The target is the antitoxin SocA-like Panacea domain-containing protein from Flavobacterium.

Target sequence: MTINNKYYHEQIDKLGNALVYLIEQMGSLPKTSLLKLVYIIEEKSIEKRSMPFFNLDFEVWKFGPVCQNLYVEFTEEPTILKDYIKKRNTRSGFVFDKVNHFNDDEFSDSDIALMNEIINEFSGANCGDLVEYTHRENSLWYNAAKENGVLELLLSEELPTTNIKIDFTELIKNDSSKLDFYNEHKEFLSFVSSLKH

Starting nanobody, numbered sequentially along the chain: EVQLLESGGGEVQPGGSLRLSCAASGFTFSDYTLSWYRQAPGKQREWVSVITKKGKTYYAESVKGRFTISRDNAKNTLYLQMSSLRAEDTAVYYCVRPGKPTNDDGYDGNDYWGQGTLVTVKP

Backbone model:
């Protein structure tokens, strides 16, 4: 299954331009850093705004939350994201460079502010720092792994992946107004997706 | 070199049972946690079960109570006993050994996977 078969054009365009923005502001990034930063943007969007940024799904893996379709895209040669990023060999592995300049047409001022906040917070962070952040006690990843009894196996890297889903509503479940807004927005996005596929 | 060879797959009726085996070589079997994964056609890869070096077992929710993972360290063999099989259990099943722990940039997928064995649960 390719990323193109699951996602509509504007969703891909927003994701691609967000990756371009990250690379413009932080420099060339390796696969694991991009995967974690995409997750952190999604998490913070739901935590602070009760709405998805990318509307992607994430699983509990040993190096933190992962969108499997993006993992495949970055591990192989980019296909649907080929107009936004490209893979480059370095001595220590692969990094990603931007192909084009950031286009802000699909981004609100709030979107830009959120990305800037995250870029500033994680300035200078390496892959290990980002993974450690997603592993922090009481994070969505940590709690999901613990509730399913696999936390120690993931932390010791003895279990590579799971199909345990990250549930972002856990960030807002104690505020029914935020949860209602999130659910209504998710239904709207699902409706839009059905019209554009 | 590390080798993992699954066997025991085949066709089975709903409600039936199968026992999968994974013959391992090229490493000290008893030093490693081992797991089963599966992938149905057109679906994402799915974790099934894991057994630790000390024999503690864990299962995905979809298979709890129906599947039993075990190991025989004397025979260097991992097993998956599958019972009460359902159509949704149809998949290629893979035996997996973890790679070395790493935090290196650009490299996070050095786990060892077998070739897989097909399980088909007939309608």

All structures and binding outcomes described here are computed, not measured.

The first step, Ser35Trp/Thr102Lys, sends computed binding sharply down. In the starting binder, Ser35 of CDR1 just reaches target Leu159, and Thr102 of CDR3 grazes target Glu157. The variant has no reliably modelled bound position. Tryptophan may be too large for the space around the serine, though the two mutations cannot be judged separately.

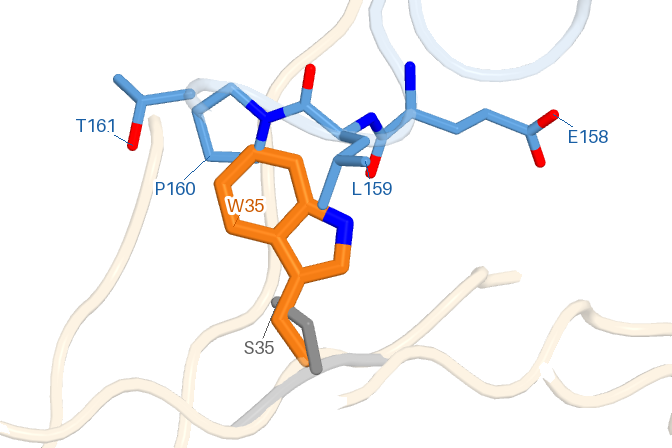
Ser35Trp overlaid on the earlier design's pose, with the old side chain gray, the new one orange and target Glu158, Leu159, Pro160 and Thr161 blue. Dashes in these pictures mark polar contacts in a single prediction; only those that persist from model to model count as bonds in the text.

Val96Trp, also made on the starting design, is predicted to be severely damaging. Binder Val96, at the base of CDR3, has no consistent contact with the target, yet replacing it leaves no convincing complex. The bulky ring may disturb the footing of the loop.

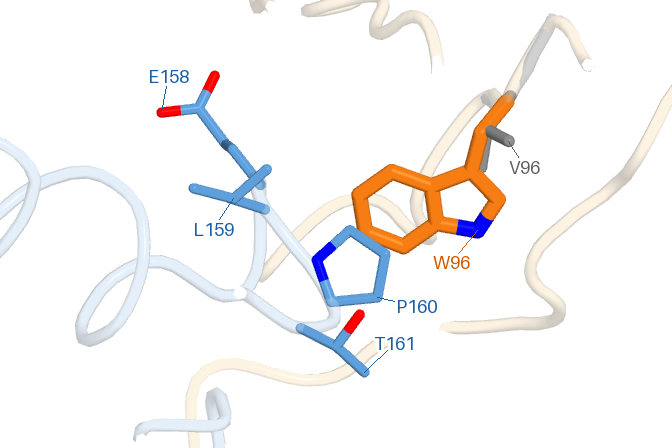
Val96Trp overlaid on the earlier pose, beside target Glu158 through Thr161.

With Thr52Val in CDR2, predicted affinity falls steeply. The threonine only brushes target Leu153, and the variant cannot be placed with confidence. Valine has nearly the same shape, with a methyl in place of the hydroxyl, which suggests that the hydroxyl matters, perhaps for the loop's own structure.

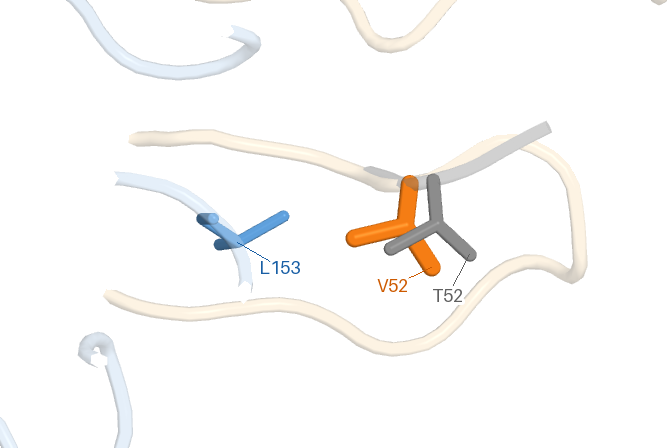
Thr52Val next to target Leu153.

Thr33Gly/Pro98Asn takes computed binding far down. Binder Thr33 in CDR1 and Pro98 in CDR3 both rest against target Glu158, and the threonine also hydrogen-bonds to it. No dependable complex emerges without them. Removing one side chain and opening a rigid ring probably loosens both loops, but either mutation could be responsible.

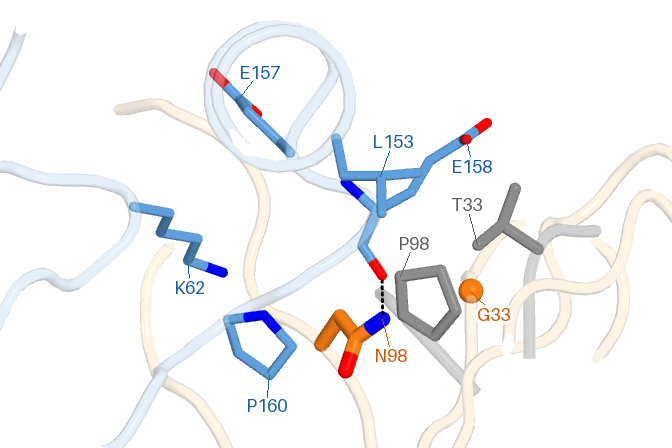
Thr33Gly/Pro98Asn among target Lys62, Leu153, Glu157, Glu158 and Pro160.

Thr33Ser/Asn103Ser is predicted to be advantageous and becomes the best design so far. Binder Ser33 still lies against target Glu158, now hydrogen-bonding to its backbone. In CDR3, Ser103 lightly meets target Ser92, where the asparagine had no lasting partner. Elsewhere, the binder's backbone gains hydrogen bonds from Arg45 to target Gln68 and Asn163, and from Gly99 to target Lys62, while binder Trp47 and Tyr58 lose their respective packing against target Thr162 and Gly149. The binder seems to settle a little differently, and neither mutation alone can take the credit.

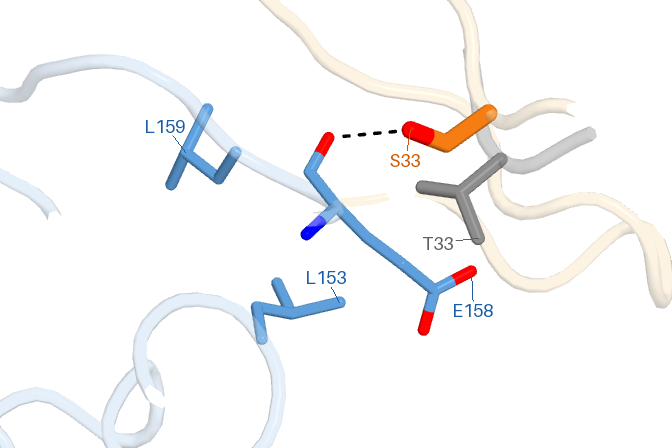
Thr33Ser with target Leu153, Glu158 and Leu159.

Predicted affinity rises when Asp105Gln is added in CDR3, and this mutation is carried forward too. The aspartate lies against target Pro30 and Ser92 and hydrogen-bonds to the latter, whereas the glutamine rests on target Gly93. A longer, neutral side chain may suit this patch, but the contacts do not clearly explain the gain.

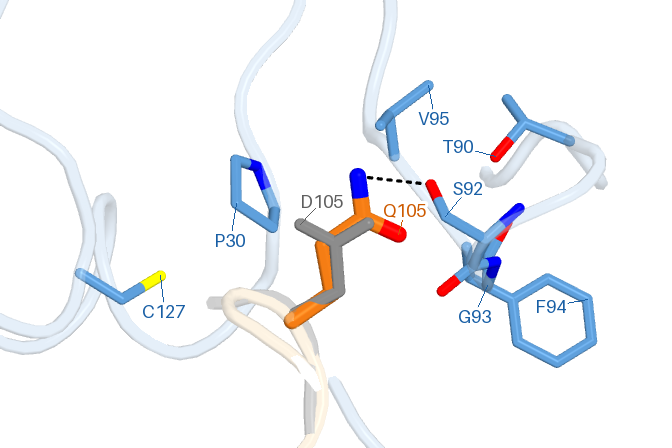
Asp105Gln near target Pro30, Ser92 and Gly93.

Asp108Tyr in CDR3 is predicted to be tolerated, with computed binding about level, and is not kept. The aspartate forms a salt bridge with target Lys31 and meets target Tyr71 through packing and a backbone hydrogen bond. The tyrosine nestles among target Thr32, Leu35, Trp61, Phe63, Val66 and Tyr71, hydrogen-bonding to target Lys36 and the backbone of Phe63 and Gly64. Filling this largely hydrophobic pocket apparently just repays the loss of the charge pair.

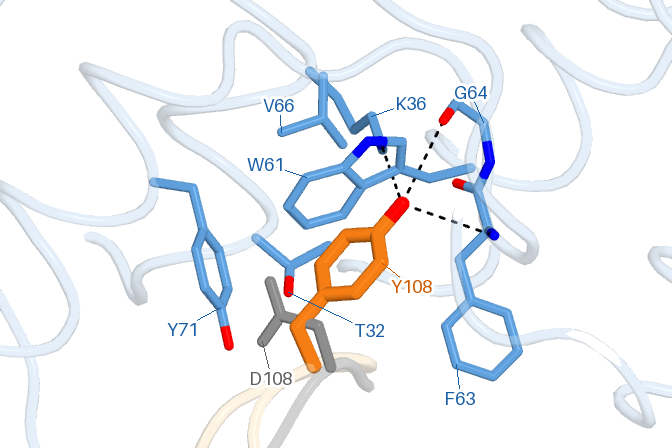
Asp108Tyr among target Thr32, Lys36, Trp61, Phe63, Gly64, Val66 and Tyr71.

Computed binding goes down a long way with Thr52Glu. The binder's threonine skims target Leu153 and Glu158, while the glutamate presses against Leu153. Closer contact brings no benefit here, possibly because it puts a negative charge beside a hydrophobic side chain and near another acid, while also removing the threonine hydroxyl.

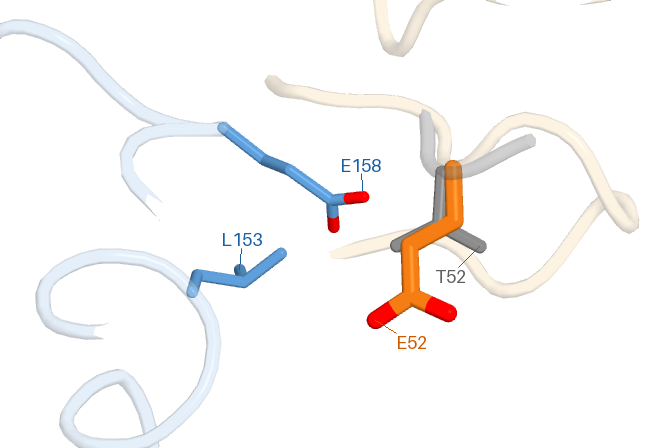
Thr52Glu with target Leu153 and Glu158.

Ser35Arg is predicted to be highly damaging. The binder's serine sits at the edge of contact with target Glu158, Leu159 and Pro160, and the arginine variant finds no credible binding arrangement. Together with the earlier variant carrying tryptophan here, this suggests room for only a small side chain beneath that target loop.

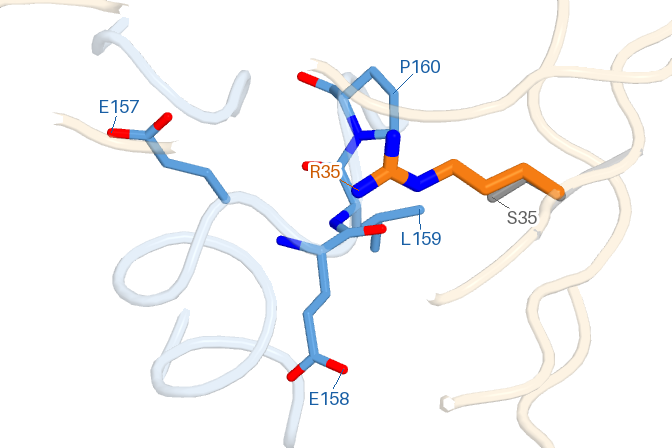
Ser35Arg overlaid on the earlier pose, beside target Glu157 through Pro160.

Lys100Trp in CDR3 brings a large fall in predicted affinity. The lysine makes only glancing contact with target Glu157, whereas the tryptophan leans against it. A positive charge may serve better near this acidic stretch than an aromatic ring, even without a salt bridge.

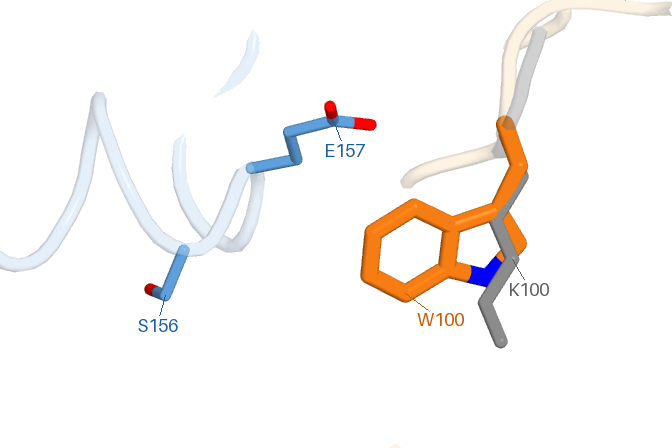
Lys100Trp beside target Ser156 and Glu157.

With Pro98Val, computed binding goes down heavily. The binder's proline sits against target Glu158, and with valine the placement of the binder becomes uncertain. Since valine is also nonpolar and similar in size, the likely loss is proline's ring shape or its restraint on the CDR3 backbone.

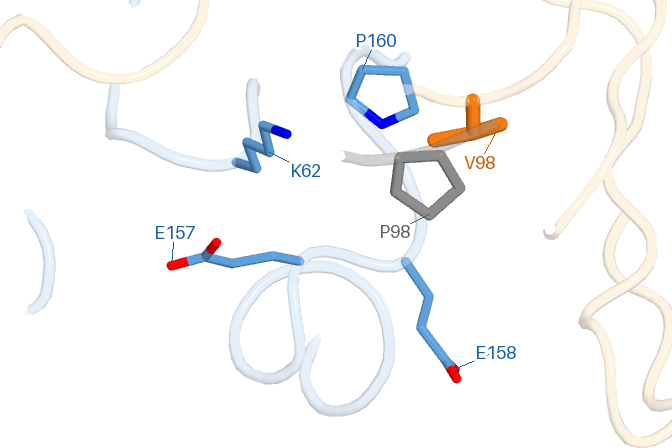
Pro98Val with target Lys62, Glu157, Glu158 and Pro160.

Asp104Ser/Tyr107Arg in CDR3 is predicted to be damaging, though less so than the preceding step. Binder Asp104 rests on target Cys127, a contact the serine does not maintain. Binder Tyr107 spreads across target Thr32, Phe63, Cys127, Gly128 and Val131, of which the arginine retains only Phe63. The hydrogen bond from the binder's Arg45 backbone to target Asn163 also disappears. This mostly nonpolar patch probably prefers a ring to a charge, although the step does not isolate that effect.

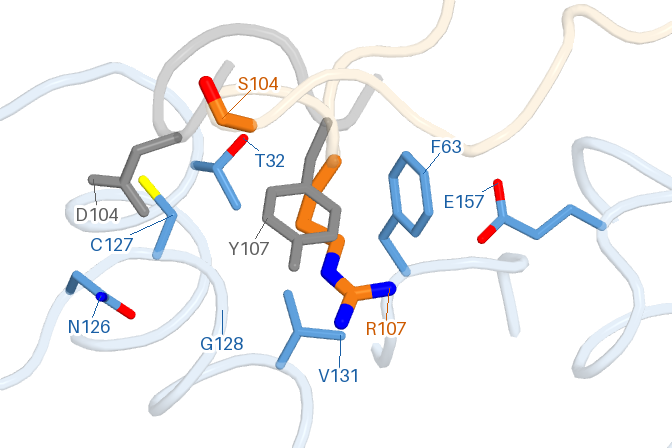
Asp104Ser/Tyr107Arg near target Thr32, Phe63, Cys127, Gly128 and Val131.

Predicted affinity falls sharply with Thr52Asn. The asparagine keeps the threonine's faint contacts with target Leu153 and Glu158, and binder Lys53 even gains a salt bridge to that glutamate, so the contacts do not explain the result. Nonpolar, acidic and neutral polar replacements all fare badly, which hints that threonine's hydroxyl and compact shape support CDR2.

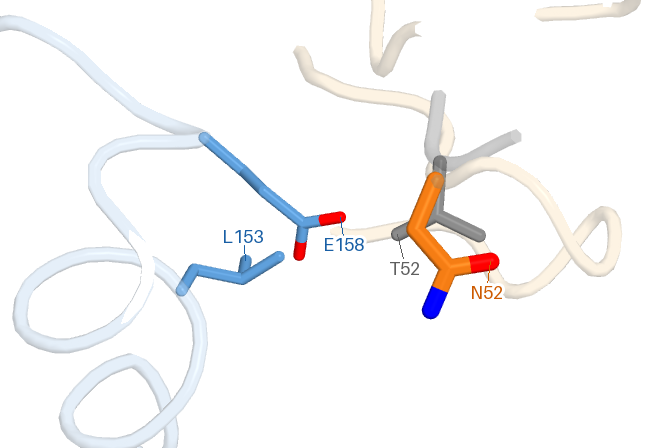
Thr52Asn beside target Leu153 and Glu158.

Pro98Met is predicted to be strongly damaging. It swaps the ring that meets target Glu158 for a long, flexible side chain, and no well-defined complex results. As with valine, hydrophobic character alone seems unable to stand in for proline's geometry.

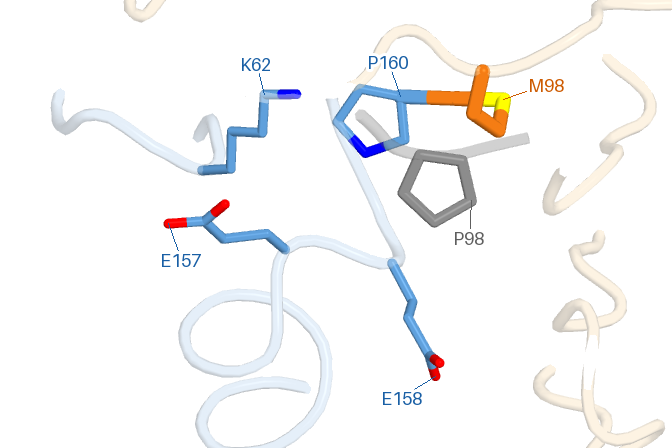
Pro98Met among target Lys62, Glu157, Glu158 and Pro160.

Lys53Asn/Asp111Glu drives computed binding far down. Binder Lys53 in CDR2 is only marginally in contact with target Glu158, while Asp111 in CDR3 forms a salt bridge with target Lys62 and lies against target Pro160. The variant has no trustworthy bound model. Glutamate keeps the charge but may be too long for that pairing, and losing a positive charge near target Glu158 could also contribute.

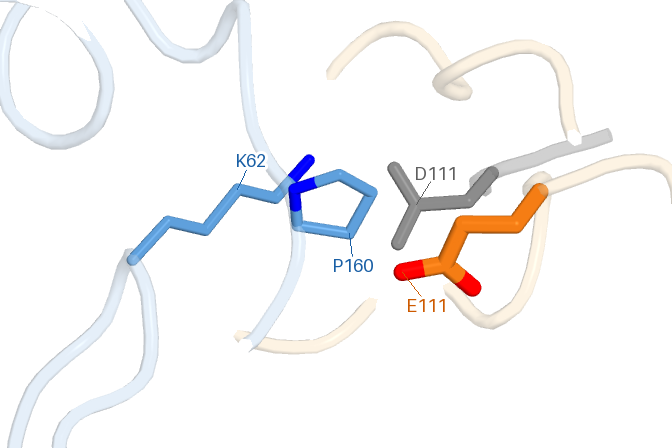
Asp111Glu with target Lys62 and Pro160.

With Gly106Asp in CDR3, computed binding goes up, and the mutation joins the best design so far. The glycine has no regular partner, whereas the aspartate comes just within reach of target Lys31, Thr32 and Cys127. Attraction to the lysine or a less flexible loop could account for the gain, though such light contacts establish neither.

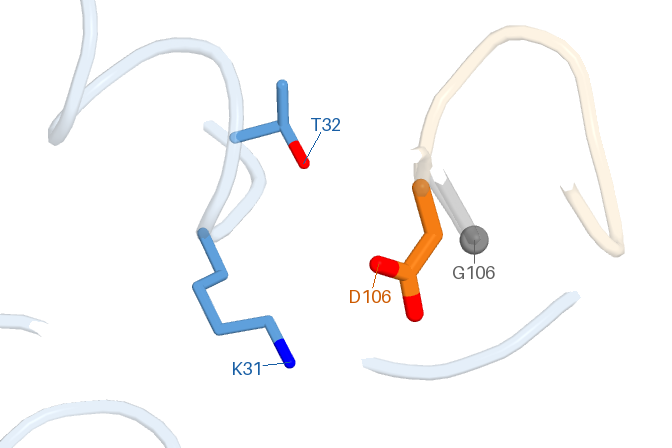
Gly106Asp near target Lys31 and Thr32.

Ser33Arg makes predicted affinity fall drastically. The binder's serine fits against target Glu158 and hydrogen-bonds to its backbone, while the arginine variant cannot be seated reliably. Despite the acidic residues nearby, a long positive side chain probably cannot fit where the two proteins approach so closely.

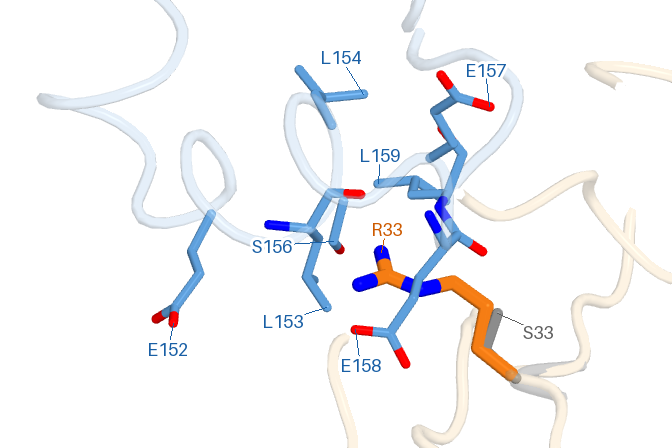
Ser33Arg overlaid on the earlier pose, near target Leu153, Glu157, Glu158 and Leu159.

Asp108Pro is predicted to be very damaging. In the best design so far, the aspartate hydrogen-bonds to target Thr32. Proline exchanges that bond for packing against target Thr32, Phe63 and Tyr71. Since tyrosine is tolerated here in an earlier design, lost charge is unlikely to be the whole reason. Proline may distort the loop, and it lacks the side-chain hydrogen bonding that both aspartate and tyrosine offer.

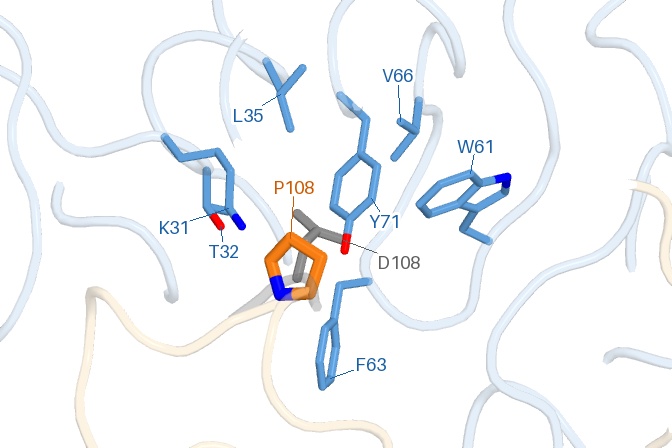
Asp108Pro among target Lys31, Thr32, Phe63 and Tyr71.

The best design overall carries Thr33Ser/Asn103Ser/Asp105Gln/Gly106Asp. Its computed binding is far above that of the start, and its interface is modelled with confidence.

Final sequence: EVQLLESGGGEVQPGGSLRLSCAASGFTFSDYSLSWYRQAPGKQREWVSVITKKGKTYYAESVKGRFTISRDNAKNTLYLQMSSLRAEDTAVYYCVRPGKPTSDQDYDGNDYWGQGTLVTVKP

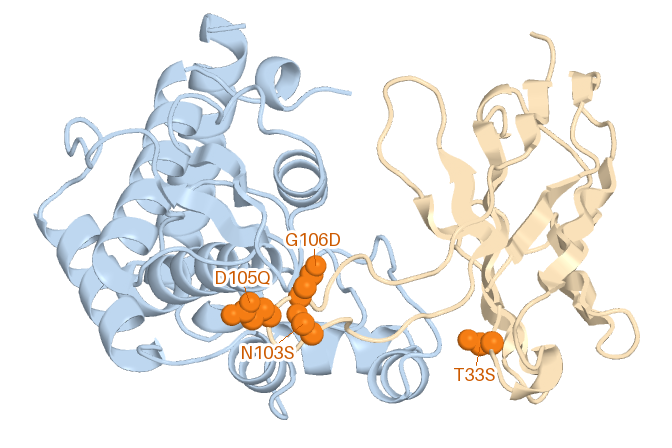
The whole final complex, with the target pale blue, the binder pale orange and the side chains that differ from the start as orange spheres.

The predictions favor a binder that closely cradles the target loop from Glu158 to Asn163. Binder Ser33 and Pro98 meet target Glu158, the hydrophobic Trp47 and Val50 cover target Leu159, and Tyr37 hydrogen-bonds to target Thr161. The binder's short, acidic Asp111 rests on target Pro160 and pairs with target Lys62, which also bonds to the backbone of binder Gly99. Around these, binder Tyr58 covers target Leu153, while framework Gln44 and the Arg45 backbone engage target Gln68, Asn69 and Asn163.

Along the binder's CDR3, the models favor Pro101 against target Phe63 and an aromatic residue at 107 over the target's Phe63, Cys127 and Val131 patch. They prefer glutamine at binder position 105 and aspartate at 106, with serine at 103 supported only alongside Ser33. Position 108 accepts aspartate or tyrosine, both able to form hydrogen bonds.

On the binder, the predictions argue against bulky side chains at 33, 35 and 96, tryptophan in place of Lys100, proline at 108, and replacing Thr52 or Pro98. Added contact alone is a poor guide to predicted affinity on this target, and residues that hardly meet it can still be among the least replaceable.